The starting design was an 80-residue minibinder that lay along a strand of its target, a plant bHLH transcription factor ACT-like domain-containing protein.

Target sequence: MVSREQKRATLNEKLQLLRSITNSNALDKTSIIIDASKYIEELKEKVERLNQDVANAQTSSDQNTLPMVTVETLEKGFLINVFSAKSCPGLLVSILESFEEMGLHVLEARVTCKDTFRFHAVGGKNEEQGDEDIDAQAVKQAMGQAIKNWSQNADQK

Starting binder sequence: GPVRYVYISDGRFELVLPDVYVRARIDPETGSLEYIVRFSRPADGRRFIRYFRAYQSSRDPDERRAITRDYRAAAVAAAQ

Here is the predicted structure of the unmutated complex.
Amino acid sequence: MVSREQKRATLNEKLQLLRSITNSNALDKTSIIIDASKYIEELKEKVERLNQDVANAQTSSDQNTLPMVTVETLEKGFLINVFSAKSCPGLLVSILESFEEMGLHVLEARVTCKDTFRFHAVGGKNEEQGDEDIDAQAVKQAMGQAIKNWSQNADQK
Amino acid sequence: GPVRYVYISDGRFELVLPDVYVRARIDPETGSLEYIVRFSRPADGRRFIRYFRAYQSSRDPDERRAITRDYRAAAVAAAQ
């Protein structure tokens, strides 16, 4: 059975954890909880704002909003992200063709092709040394060209 | 380690080999799909790319099943 002292110590540990997570400076239980509630509301507002920003980017005045591409350099290759709020039939094939053309291989990937398109992958170089010195900018340009070619070959053309 | 292939249901399968992990889910109603893949060797990644390219270029369900079956057989053979 847990003693009253052990229950009080456990509660205090949980309150200090909550205080730390929420960056509260409060010392009493009630104020810590209030600060945590405010922090939760701030996070909800931030999530809603970010969702609105994503929605606005997806509904831009441009008639043909292309998928977004980011590329980061990693120690073992590149972290490649492609995202669209719309379904993108055939885009995954175009991306994979570009990987073959660049000499990249898939080390790991998570792909979702539903009402949206999301491609998140680590692409590694096939060569150990003496490579062509492909960098993230070149990979991003190649991915952008693959996306552009895909968009031009869609049913609209 | 042991070779493991599991066909769980229509549109889902898992392939577990020493250097290859593939988990796939395809929603038959919408055609939406999720893949989680990890390859230790470049050749395994290239084999998956050729498979997936063929799969996505096909619109015939029977052809897609044959493509998937052939990929799994090739991946298992390469692991031996």

All structures, and all verdicts on whether binding rose, fell or held, were computed rather than measured.

The binder's fourth strand paired with the target, with L33, Y35, V37 and F39 making backbone hydrogen bonds to target C113, V111, A109 and L107, respectively. Alongside, the binder's first helix set I49 against target L96, E100 and V106, and F52 against target L92 and L96, while R53 formed salt bridges with target E97 and E100.

Note on E34K: predicted binding went down from that of the start, which remained the working design. Binder E34 had only grazed target V111 and T112, yet with lysine the binder could not be placed reliably. A positive charge near target K114 may have been unwelcome.

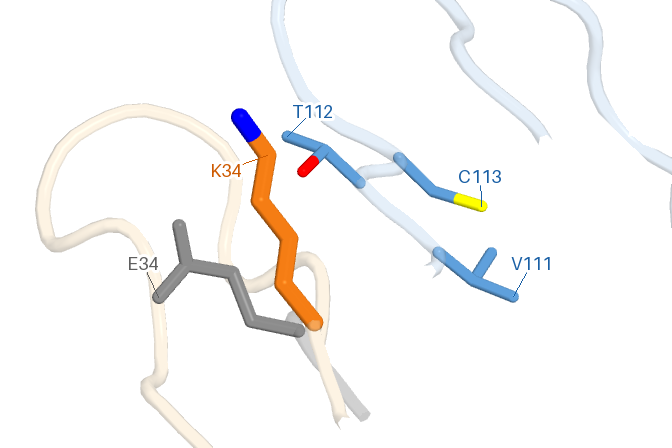
E34K overlaid on the earlier pose near target V111, T112 and C113, with the old side chain gray, the new one orange and target residues blue. Here and below, any dashes link polar atoms that lie close in one sampled model; the description keeps to bonds found in a majority of the models.

For the Q56A variant, binding was expected to be far stronger, and it became the working design. Glutamine and alanine at this helix position both merely brushed target V93, so local contacts did not explain the gain. Elsewhere, binder E34 gained packing and a salt bridge with target K114. Perhaps the smaller side chain let the whole binder settle better.

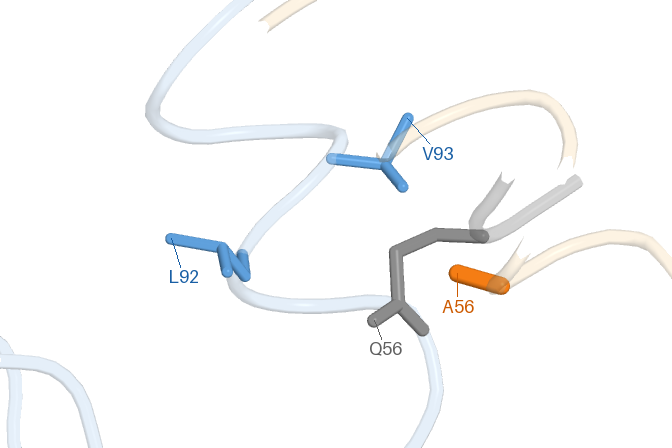
Q56A beside target L92 and V93.

The V37P mutation severely compromised predicted affinity and was dropped. In the middle of the binder's pairing strand, valine had packed against target A109 and hydrogen-bonded to its backbone. Proline has no amide hydrogen to donate and fits strands poorly, which probably explains why no convincing complex emerged.

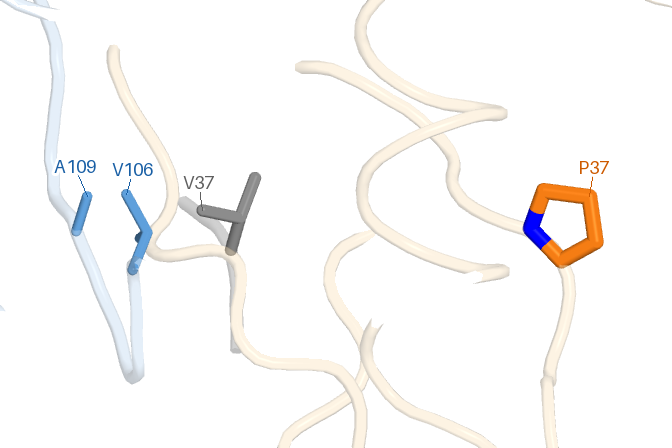
V37P superimposed on the earlier pose, with target V106 and A109.

Note on V37L: modelled binding fell sharply, so valine stayed. Leucine kept both the backbone bond and the packing with target A109, but binder E34 lost its hold on target T112 and K114, even as Y35 and F39 gained contacts. The longer side chain may have shifted a strand pairing better suited to compact, β-branched valine.

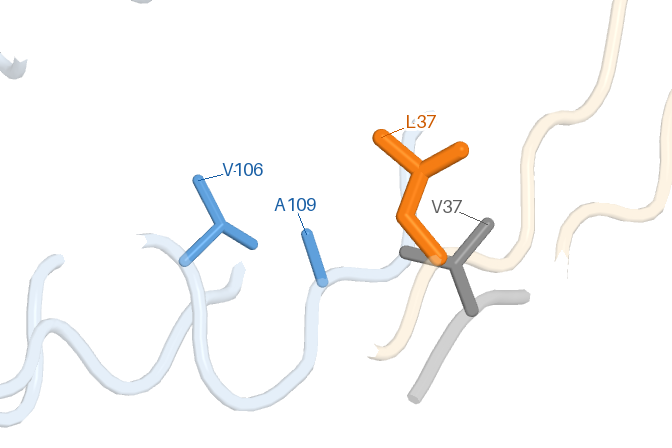
V37L next to target V106 and A109.

For E34K, now on the Q56A background, binding was expected to be far weaker than the working design's, and glutamate was retained. Here E34 had rested on target T112 and K114 and formed a salt bridge with the latter. Reversing the charge again left the binding mode uncertain, plausibly because attraction became repulsion.

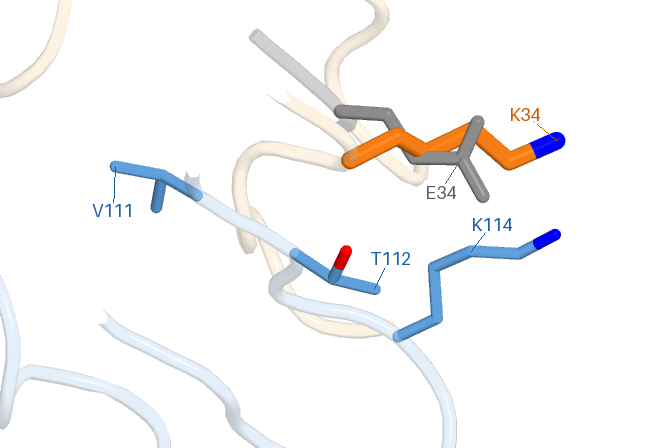
E34K laid onto the earlier pose, with target V111, T112 and K114.

The F52Y mutation lowered predicted affinity and was set aside. From the binder's helix, phenylalanine had touched target L92 and L96, whereas tyrosine kept only L92. Its hydroxyl was probably a poor match for this greasy patch, and new packing by binder Y35 on target L92 and V111 did not compensate.

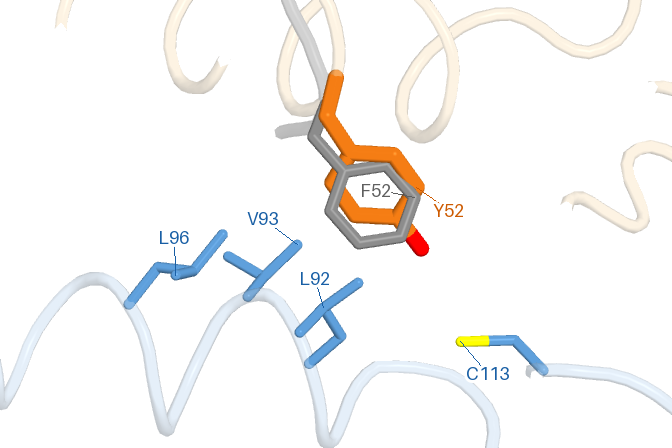
F52Y among target L92, V93, L96 and C113.

Note on Y35M/I49Q: computed binding went up, and both mutations entered the working design. M35 preserved the strand's backbone bond to target V111. On the helix, I49 had leaned on target L96, while glutamine packed against target V106 and hydrogen-bonded to its backbone. An amide satisfying an exposed backbone group is an appealing explanation, but the mutations came together, so neither could be credited alone.

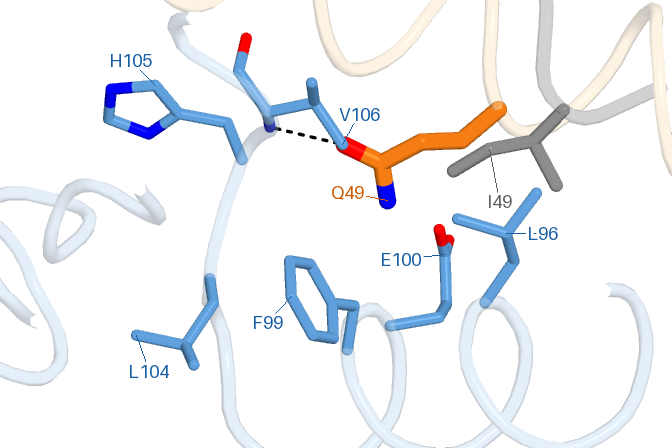
I49Q with target L96, F99, E100, L104, H105 and V106.

For the L33V/F39L variant, binding was expected to be much weaker, and the pair was discarded. Both strand positions kept their backbone bonds, and L39 still touched target V106. The shorter V33, however, contacted target C113 in place of L92 and V111. Losing that hydrophobic cover may have been costly, though F39L could also have contributed.

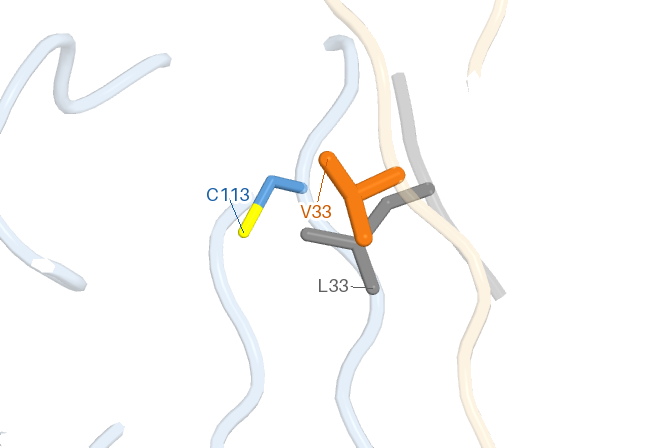
L33V near target C113, with the old binder laid onto the new pose.

The I36Y mutation left predicted affinity about the same and was not adopted. Isoleucine on the binder's strand had lain against target R110. Tyrosine kept that contact and added packing and a hydrogen bond with target E108. Such bonds often earn little where water competes for them, which may have applied here.

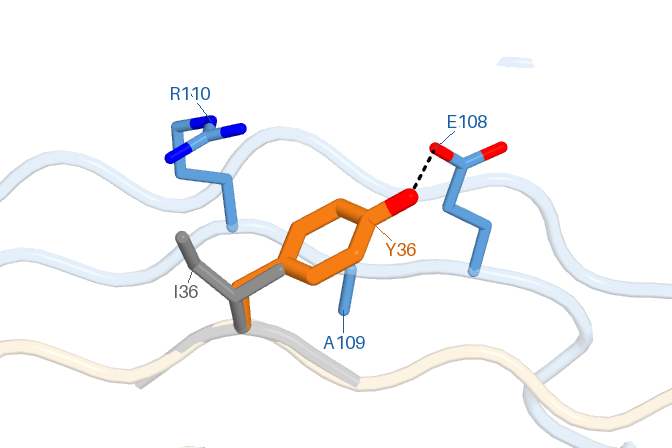
I36Y alongside target E108, A109 and R110.

Note on Q49R: predicted binding dropped steeply, so glutamine remained. Arginine gave up the packing and backbone hydrogen bond at target V106 and lay against target L96 and E97 instead. Despite the acidic residues nearby, it formed no salt bridge, suggesting that fit mattered more here than complementary charge.

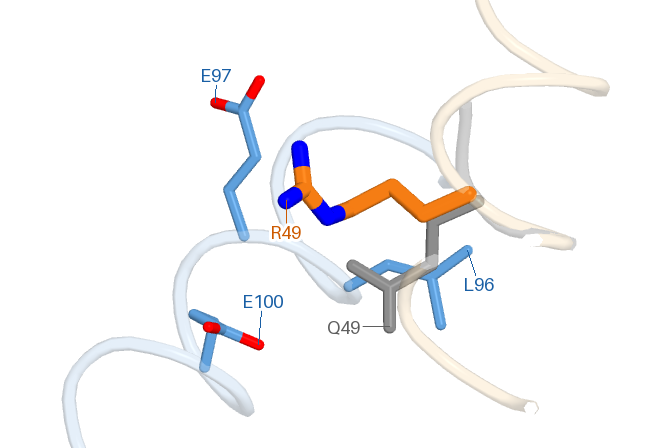
Q49R with target L96, E97 and E100, the old binder superimposed on the new pose.

For the F52K variant, binding was expected to be far weaker, and the working design stood. With the binder's ring gone from target L92 and L96, no dependable bound arrangement was found. Burying a charge against those leucines would likely carry a heavy desolvation cost.

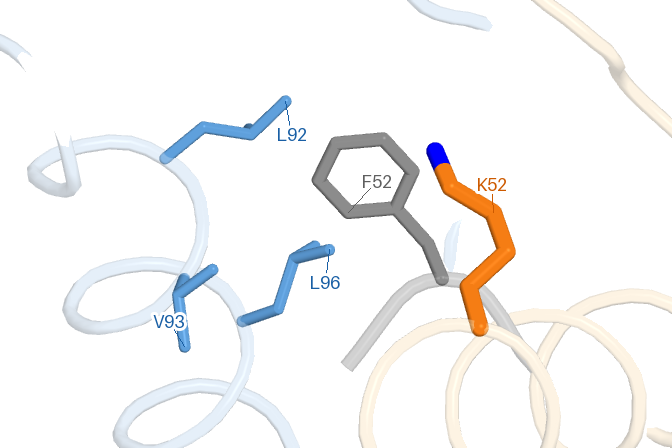
F52K overlaid on the earlier pose beside target L92, V93 and L96.

The L33R mutation reduced modelled affinity and was not kept. Arginine maintained the backbone bond to target C113 but lost leucine's packing on target L92 and V111. New polar contacts elsewhere, including a salt bridge from binder E34 to target R110, apparently could not replace the hydrophobic contact at this end of the strand.

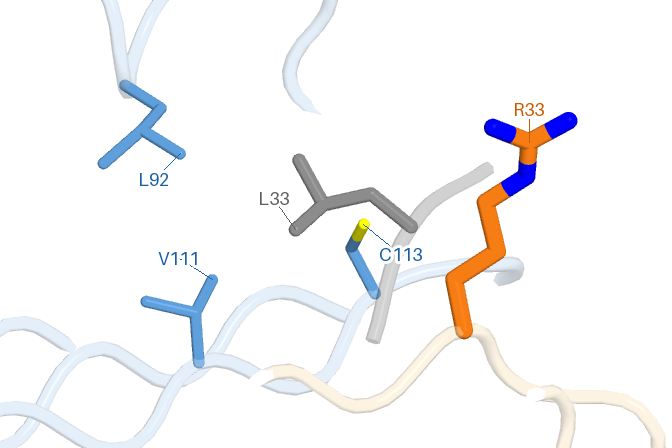
L33R near target L92, V111 and C113.

Note on I36A/F39I: predicted binding stayed roughly level, and the working design was unchanged. A36 barely reached target R110, while I39 kept the backbone bond to target L107 and moved its packing there from V106. Binder E34 and F52 gained contacts, though V37 lost its packing on target A109. Both mutated positions seemed tolerant, unless opposing effects cancelled.

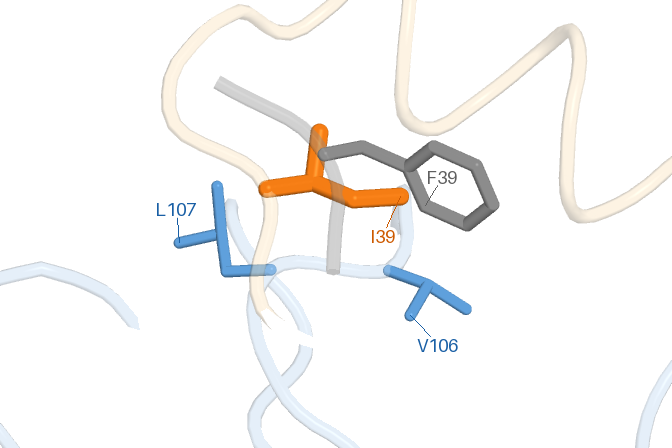
F39I beside target V106 and L107.

For the Q49K variant, binding was expected to be much weaker, and glutamine again stayed. Like arginine, lysine abandoned target V106 for L96 and E97, and binder R53 lost its packing on both of those residues. The long cations seemed to forfeit the backbone hydrogen bond while also crowding their neighbour on the helix.

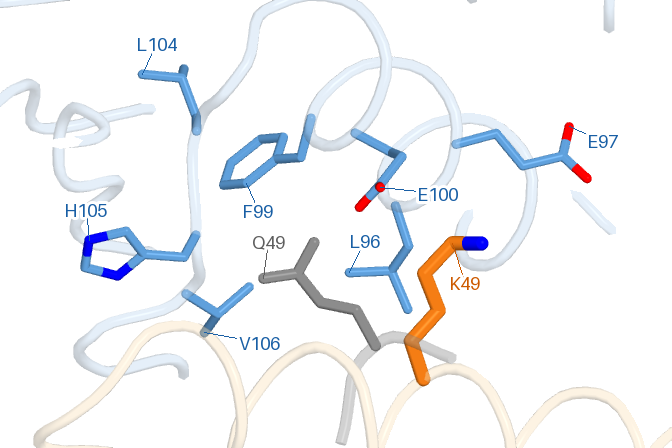
Q49K among target L96, E97, F99, E100, L104, H105 and V106.

The F52L mutation boosted predicted affinity and was carried forward. Leucine covered target L92 and L96 as phenylalanine had, while binder R53 gained salt bridges to target E97 and E100, and binder E34 regained packing on target K114. A smaller hydrophobic side chain may have let the helix seat more comfortably.

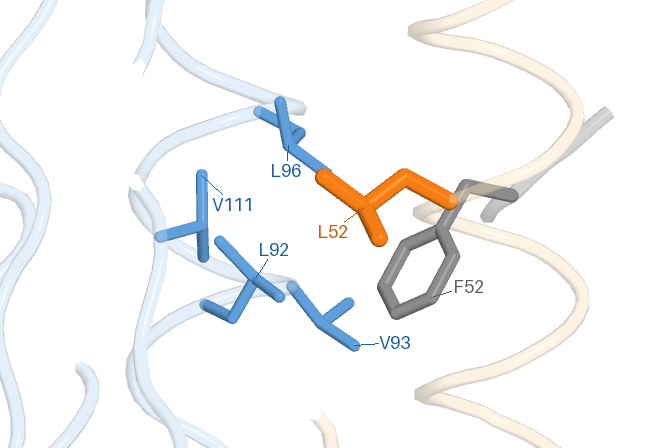
F52L with target L92, V93, L96 and V111.

Note on V37Y: computed binding fell far below the working design's, and valine was kept. Tyrosine retained the contacts with target A109 and spread onto target V106, E108 and V111. However, binder F39 lost target V106, and binder Q49 lost packing on target H105 and a hydrogen bond to the backbone of target L104. As with leucine, extra bulk at position 37 appeared to disturb contacts elsewhere.

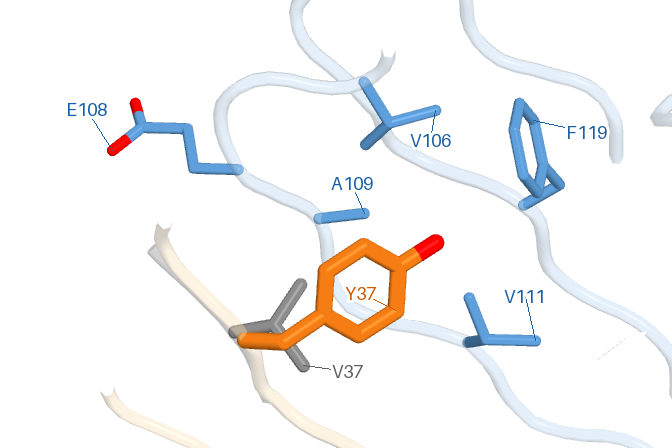
V37Y amid target V106, E108, A109, V111 and F119.

The best design overall was Y35M/I49Q/F52L/Q56A, which had a confidently modelled interface and was predicted to bind far better than the start.

Final binder sequence: GPVRYVYISDGRFELVLPDVYVRARIDPETGSLEMIVRFSRPADGRRFQRYLRAYASSRDPDERRAITRDYRAAAVAAAQ

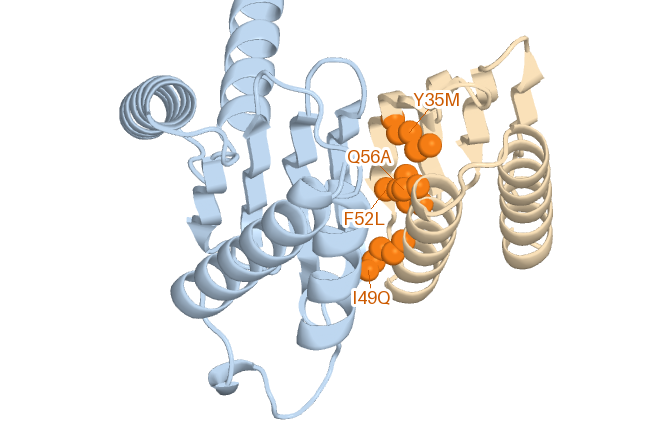
The final complex, with the target pale blue, the binder pale orange and side chains that differ from the start as orange spheres.

Against this target, the predictions favored a binder strand paired through positions 33, 35, 37 and 39 with the target backbone from C113 to L107. They preferred leucine at 33 for hydrophobic reach, glutamate at 34 near target K114, and compact valine at 37. Methionine served at 35, position 36 was permissive, and 39 accepted phenylalanine or, alongside I36A, isoleucine.

On the binder's helix, they favored glutamine at 49 to meet the backbone of target L104 and V106, leucine at 52 against target L92 and L96, and small alanine at 56. Binder R53, never varied, paired with target E97 and E100. The changes to avoid were proline or extra bulk at 37, a hydroxyl at 52, the L33V/F39L pair, and positive charge at 33, 34, 49 or 52.